Student: The target is a carrier domain-containing protein from Bosea.

Target sequence: MKPEHDDKIGSGDLDPAGAELVSRLLEIIAAEGLVKPELLEPHATVDDIGFTIDDLTLIGNAIEREYDCDMMPDEAMQRCKTVRELVELMGRRIQRAASGEGR

Starting binder sequence: SGEVREVVARALMHLLKQLGRFPALRSFYERAERMAERLEGGGDAEEIISELIDTARELYEEVKDDPVYSDVVRLVTRAILILEDMREELAQ

The predicted pose of the binder on its target:
Amino acid sequence: MKPEHDDKIGSGDLDPAGAELVSRLLEIIAAEGLVKPELLEPHATVDDIGFTIDDLTLIGNAIEREYDCDMMPDEAMQRCKTVRELVELMGRRIQRAASGEGR
Amino acid sequence: SGEVREVVARALMHLLKQLGRFPALRSFYERAERMAERLEGGGDAEEIISELIDTARELYEEVKDDPVYSDVVRLVTRAILILEDMREELAQ
């Protein structure tokens, strides 16, 4: 199976499983972050959207529940400046957990 | 209606988390807590969404000029926009 490929989540080179994961992550971010999905463009910044540190924690918790993964740590999420970076971090963690040990 | 319920629950969860940090905003916390209890008890999410929007607008006016509450302002601004859009879609 190929779904845990590629570190370029959010780029134009994703395989179909990666593209589906990115789409779902954006849905969860929008729903949990209380923001319209159309504002989640790849280059949009976390600051311009208005996400606080607490918002990022709640979004991370939602991703952990959905994918049964450890999205640690909050510091990694806080270093993400754009939606692209956030989605790429989350996607790599999820794909690694799905392919490795179910974590 | 299920979508509305999920959005209202999320907004209330965010509000309770932020409001719990500020004793001066206790009255807003208690209002949000009662709305959350009604929602968990099977209350009508459409009625609760209107009350939540009103509460969020009052909260915004209360704190908008105080930098101590900047995180509250950022949250309520996003919440009002998404909740109003959702209520408008239901009216169509």

Tutor: Every structure here is computed, and every outcome is inferred from those models rather than measured.

Student: The first mutant is Arg10Ile. In the starting binder, our reference, Arg10 on helix 1 lies against the target's Glu32 and forms a salt bridge with it. What happens?

Tutor: It ranks about the same, so the reference stays. Ile10 touches the target's Glu32 and Leu34, while the binder's Glu6 now sits near the like-charged Glu32. A new nonpolar contact may roughly offset less favorable charges.

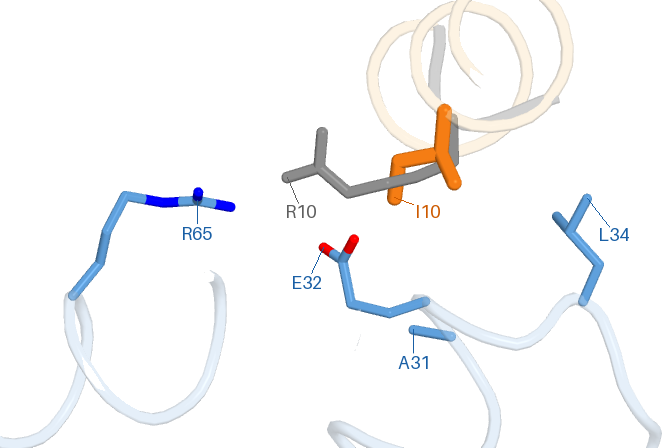
Arg10Ile, with the old side chain gray, the new one orange, and target residues Ala31, Glu32, Leu34 and Arg65 blue. Each close-up shows one of several predicted models, with close polar atoms joined by dashes; a bond that most other predictions lack is treated as absent in the text.

Student: What about His14Asn together with Ile82Trp? His14, on helix 1, hydrogen-bonds to the target's Asp55 and Glu32 backbone and rests against Leu34, Asp55 and Leu58. Ile82, on helix 4, touches the target's Leu34 and Lys36.

Tutor: The pair is predicted to impair binding severely and is dropped. The binder cannot be placed reliably on the target. Asparagine may be too short, or tryptophan too bulky, but this mutant cannot separate their effects.

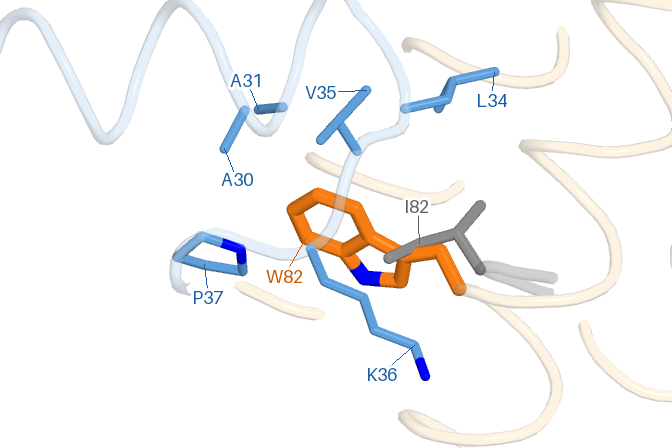
Ile82Trp, with target residues including Leu34, Val35 and Lys36.

Student: Next come Gln18Arg and Arg74Lys together. Gln18, on helix 1, hydrogen-bonds to the target's Asp54. Arg74, on helix 4, makes a salt bridge with the target's Asp47, touches Gly50, and hydrogen-bonds to the backbone of Gly50 and Phe51.

Tutor: This mutant is predicted to bind better and becomes the reference. Arg18 forms salt bridges with the target's Asp54 and Asp55 and a hydrogen bond with Thr52, while Lys74 keeps only the Gly50 contact. A positive charge beside two aspartates plausibly outweighs the lost bonds, though neither swap is tested alone.

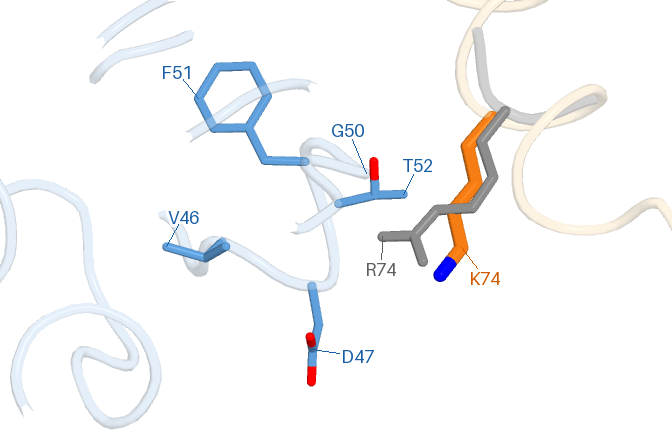
Arg74Lys, with target residues including Asp47, Gly50 and Phe51.

Student: How does His14Ile fare? In this reference, His14 hydrogen-bonds to the backbone of the target's Glu32 and lies against Leu34 and Leu58.

Tutor: It ranks lower, so histidine stays. Ile14 retains only the Leu34 contact, and the binder's Lys17 also loses touch with the target's Leu58. Histidine probably suits this spot because its ring offers both a packing surface and a hydrogen bond, which isoleucine's side chain cannot make.

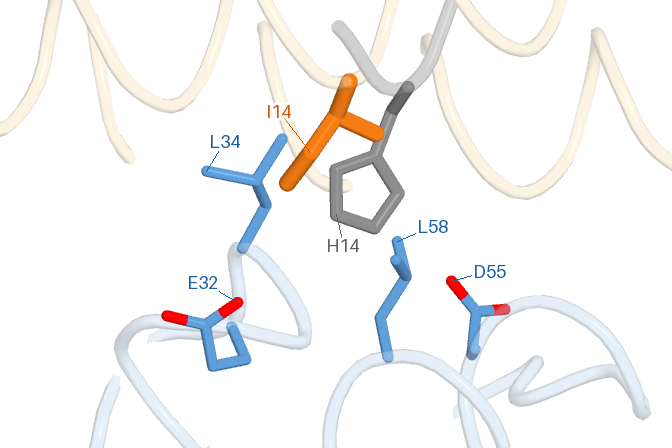
His14Ile, with target residues Glu32, Leu34, Asp55 and Leu58.

Student: And Arg78Glu? From helix 4, Arg78 hydrogen-bonds to the target's backbone at Gly33 and Gly50, leans on Ile49 and Phe51, and pairs with Asp55.

Tutor: That swap is expected to hurt badly and is discarded. The prediction gives no dependable arrangement of the complex. Glutamate cannot donate hydrogen bonds to backbone carbonyls, and it would probably repel the aspartate that arginine attracts.

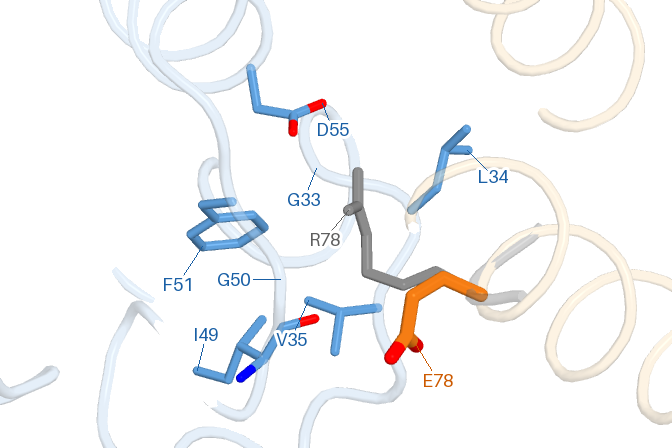
Arg78Glu laid onto the earlier design's pose, with target residues including Gly33, Gly50 and Asp55.

Student: What if Arg78Tyr replaces that same arginine, with its backbone bonds and salt bridge?

Tutor: The mutant ranks far lower, again with no trustworthy placement, so Arg78 remains. Tyrosine is uncharged, which suggests that repulsion is not the whole story. The site seems to need arginine's combination of reach, positive charge and several hydrogen-bond donors.

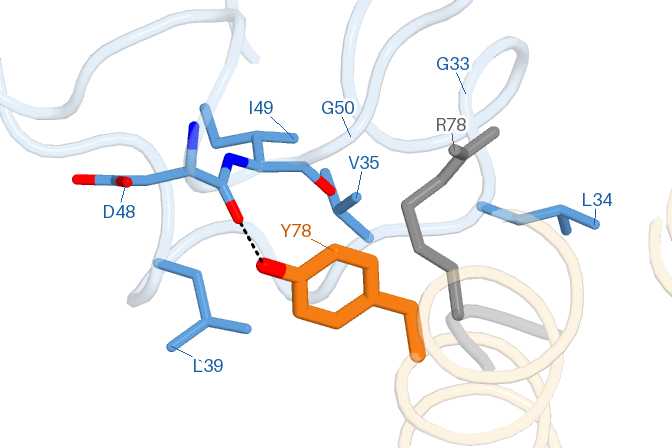
Arg78Tyr, with target residues including Gly33, Leu34, Ile49 and Gly50.

Student: Back on helix 1, Arg21 has a salt bridge with the target's Asp54. What does Arg21Tyr do?

Tutor: It is predicted to weaken binding and is not kept. Tyr21 only grazes Asp54. The likely cost is the charge pair, which a neutral ring cannot replace.

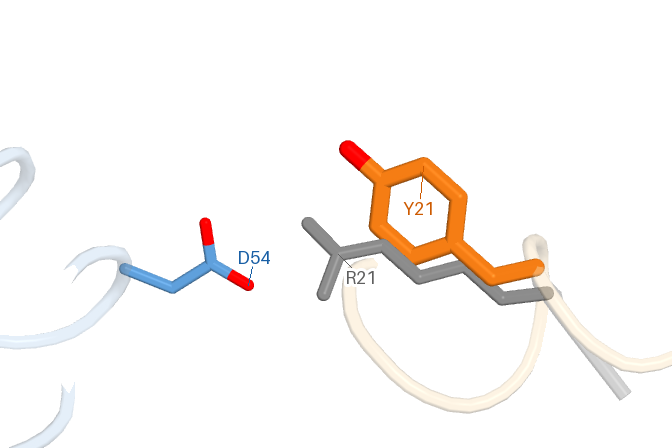
Arg21Tyr, with target residue Asp54.

Student: On helix 4, Asp85 forms a salt bridge with the target's Lys36. How about Asp85Ala?

Tutor: This mutant is predicted to bind worse, and the reference stands. Ala85 hardly reaches Lys36. The binder's Lys74 picks up a contact with the target's Thr52, but that apparently does not make up for the missing attraction.

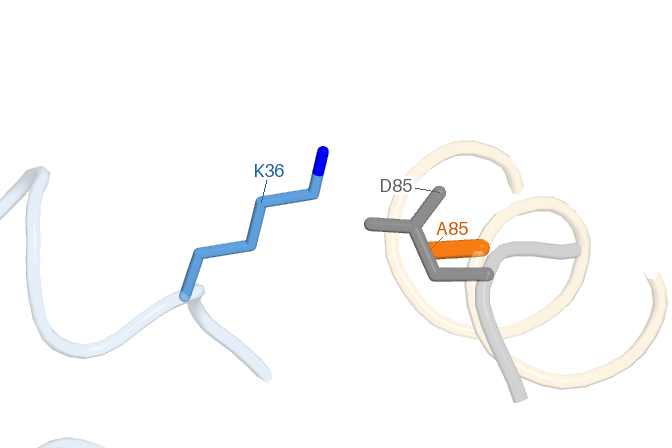
Asp85Ala, with target residue Lys36.

Student: And Asp85Pro, replacing the same partner of the target's Lys36?

Tutor: It also ranks lower, so aspartate stays. Pro85 has no consistent contact with the target. Proline may disturb the helix, but the lost salt bridge is the simplest explanation that covers both swaps here.

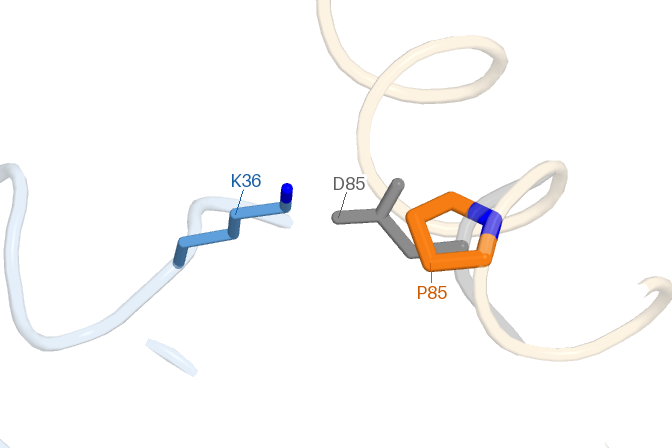
Asp85Pro, with target residue Lys36.

Student: Now Arg10Ile appears on the reference carrying Arg18 and Lys74. Here Arg10 touches the target's Ala31 and Glu32, with a salt bridge to the latter. What is the result?

Tutor: This time it is predicted to improve binding, and it joins the reference. Ile10 lies against the target's Glu32 and Leu34, while the binder's Arg18 loses its packing and salt bridge with the target's Asp54. Nonpolar contact with Leu34 may help, but isoleucine touches the same residues in the earlier mutant that ranks level. The effect seems to depend on the surrounding sequence in a way the contacts do not explain.

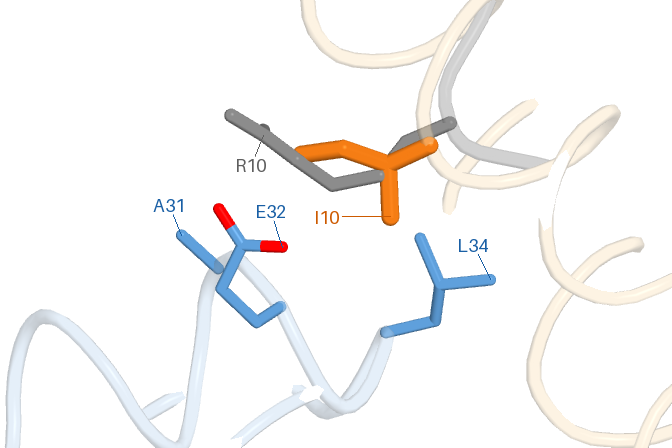
Arg10Ile, with target residues Ala31, Glu32 and Leu34.

Student: What about Lys17Val? Lys17, on helix 1, rests against the target's Asp54 and Leu58.

Tutor: The swap is expected to help and is carried forward. Val17 touches only Asp54, and the binder's Arg18 regains its packing against that aspartate. Lysine has no salt bridge to lose here, and a shorter side chain may leave its neighbor room to settle.

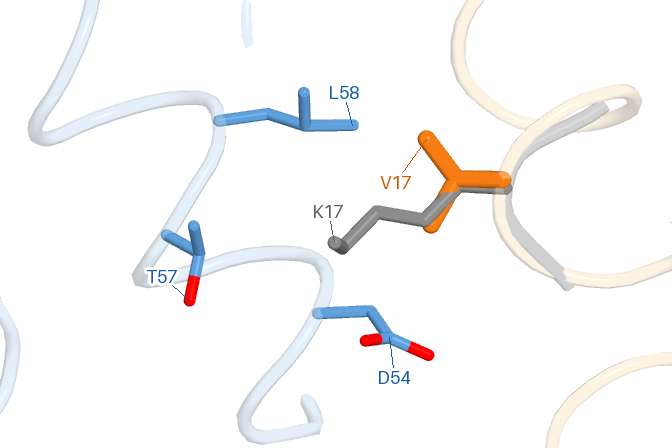
Lys17Val, with target residues Asp54, Thr57 and Leu58.

Student: Glu6, on helix 1, sits close to the target's Glu32, another negative charge. What happens with Glu6Arg?

Tutor: It ranks far lower, so Glu6 stays. Arg6 does form a salt bridge with Glu32, but it also approaches the target's positive Arg24, and the binder's Arg18 slips off the target's Asp54. Those changes may outweigh the new pair. A charge reversal has to suit all the nearby charges.

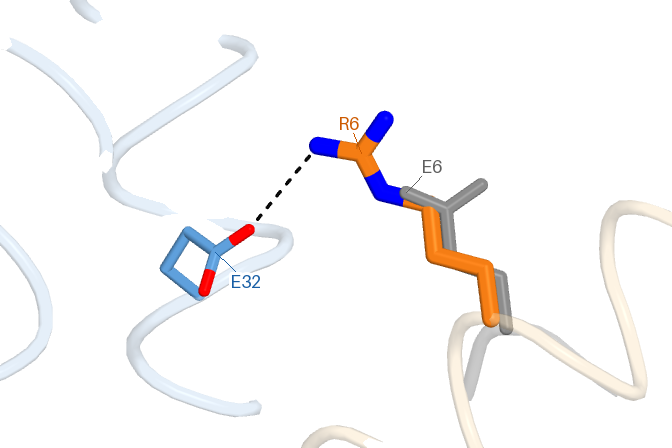
Glu6Arg, with target residue Glu32.

Student: Val17 in the reference touches the target's Asp54. How does Val17Pro do?

Tutor: It is predicted to weaken binding greatly, and valine is retained. Pro17 makes no lasting target contact, and the binder's Arg18 loses its contact with Asp54. Proline lacks the backbone hydrogen that a helix uses for bonding, so it probably distorts this stretch of helix 1.

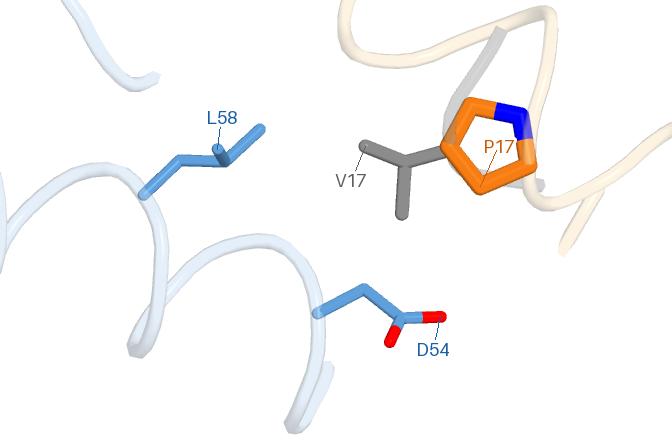
Val17Pro, with target residues Asp54 and Leu58.

Student: And Lys74Glu? The binder's Lys74 lies against the target's Gly50.

Tutor: That mutant is predicted to bind much worse and is set aside. Glu74 just brushes Gly50, and the binder's Arg18 again comes away from the target's Asp54. These small contact changes hardly explain so large a drop. Charge is a likelier cause, since this face of the target is rich in aspartates.

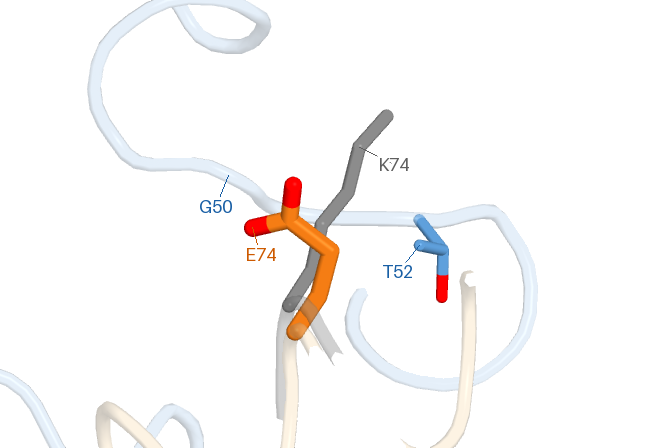
Lys74Glu, with target residues Gly50 and Thr52.

Student: What of Arg18Tyr? Arg18 now hydrogen-bonds to the target's Thr52, touches Asp54 and forms a salt bridge with Asp55.

Tutor: It is expected to hurt a great deal, so arginine stays. Tyr18 hydrogen-bonds to Thr52 and Asp55 and lies against Thr52 and Asp54. However, the salt bridge is gone, and the binder's His14 loses its hydrogen bond and packing with Asp55. The neutral ring seems both to remove a useful charge and to disturb a neighbor.

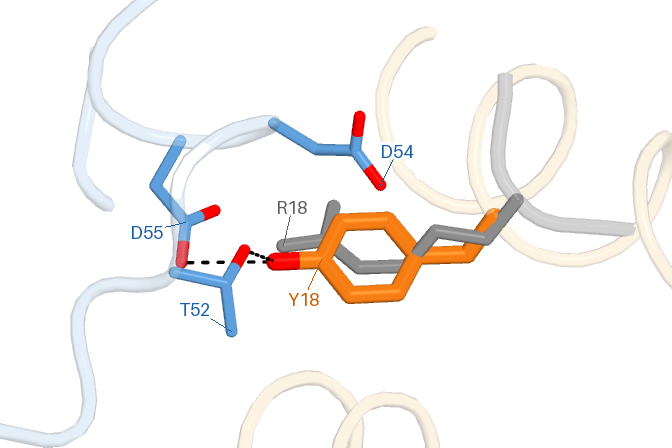
Arg18Tyr, with target residues Thr52, Asp54 and Asp55.

Student: Ile82, on helix 4, nestles against the target's loop residues Leu34, Val35 and Lys36. What does Ile82Leu do?

Tutor: The swap is predicted to impair binding sharply and is not adopted. Leu82 keeps Leu34 and Lys36 but misses Val35. The binder's Val17 also leaves the target's Asp54, while the binder's Asp71 comes close to that like charge. Isoleucine branches nearer the backbone than leucine, and that shape may help seat the whole binder.

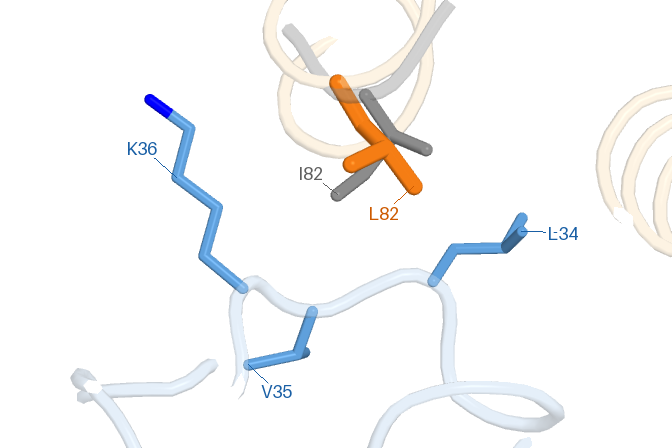
Ile82Leu, with target residues Leu34, Val35 and Lys36.

Student: Which design ranks highest overall?

Tutor: The one carrying Arg10Ile, Lys17Val, Gln18Arg and Arg74Lys. It ranks far higher than the start, and its interface is predicted with confidence.

Its sequence is: SGEVREVVAIALMHLLVRLGRFPALRSFYERAERMAERLEGGGDAEEIISELIDTARELYEEVKDDPVYSDVVKLVTRAILILEDMREELAQ

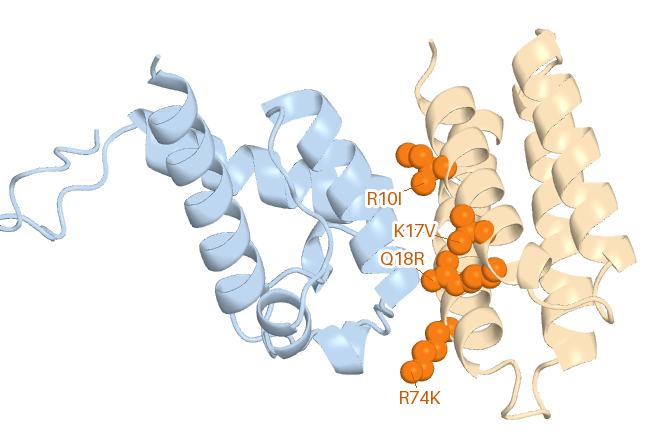
The whole final complex, with the target pale blue, the binder pale orange, and side chains that differ from the start as orange spheres.

Student: So what does this target want from a binder?

Tutor: The predictions favor positive side chains on helices 1 and 4 facing the target's acidic patch. The binder's Arg18 and Arg78 pair with the target's Asp55, and its Arg21 with the target's Asp54. Arg78 also bonds to the backbone of the target's loops. At the target's positive Lys36, the preferred partner is negative, the binder's Asp85.

Around the target's Leu34, they favor particular shapes: the binder's His14, which both packs and hydrogen-bonds, its Ile82, and its Ile10 once Arg18 and Lys74 are present. At binder position 17, compact valine ranks above lysine.

They argue against acidic residues at binder positions 74 and 78, tyrosine in place of the arginines at 18, 21 and 78, arginine at 6, and proline at 17 or 85. They also disfavor giving up the polar bonds at 14 and 85, and even a swap as conservative as leucine at 82.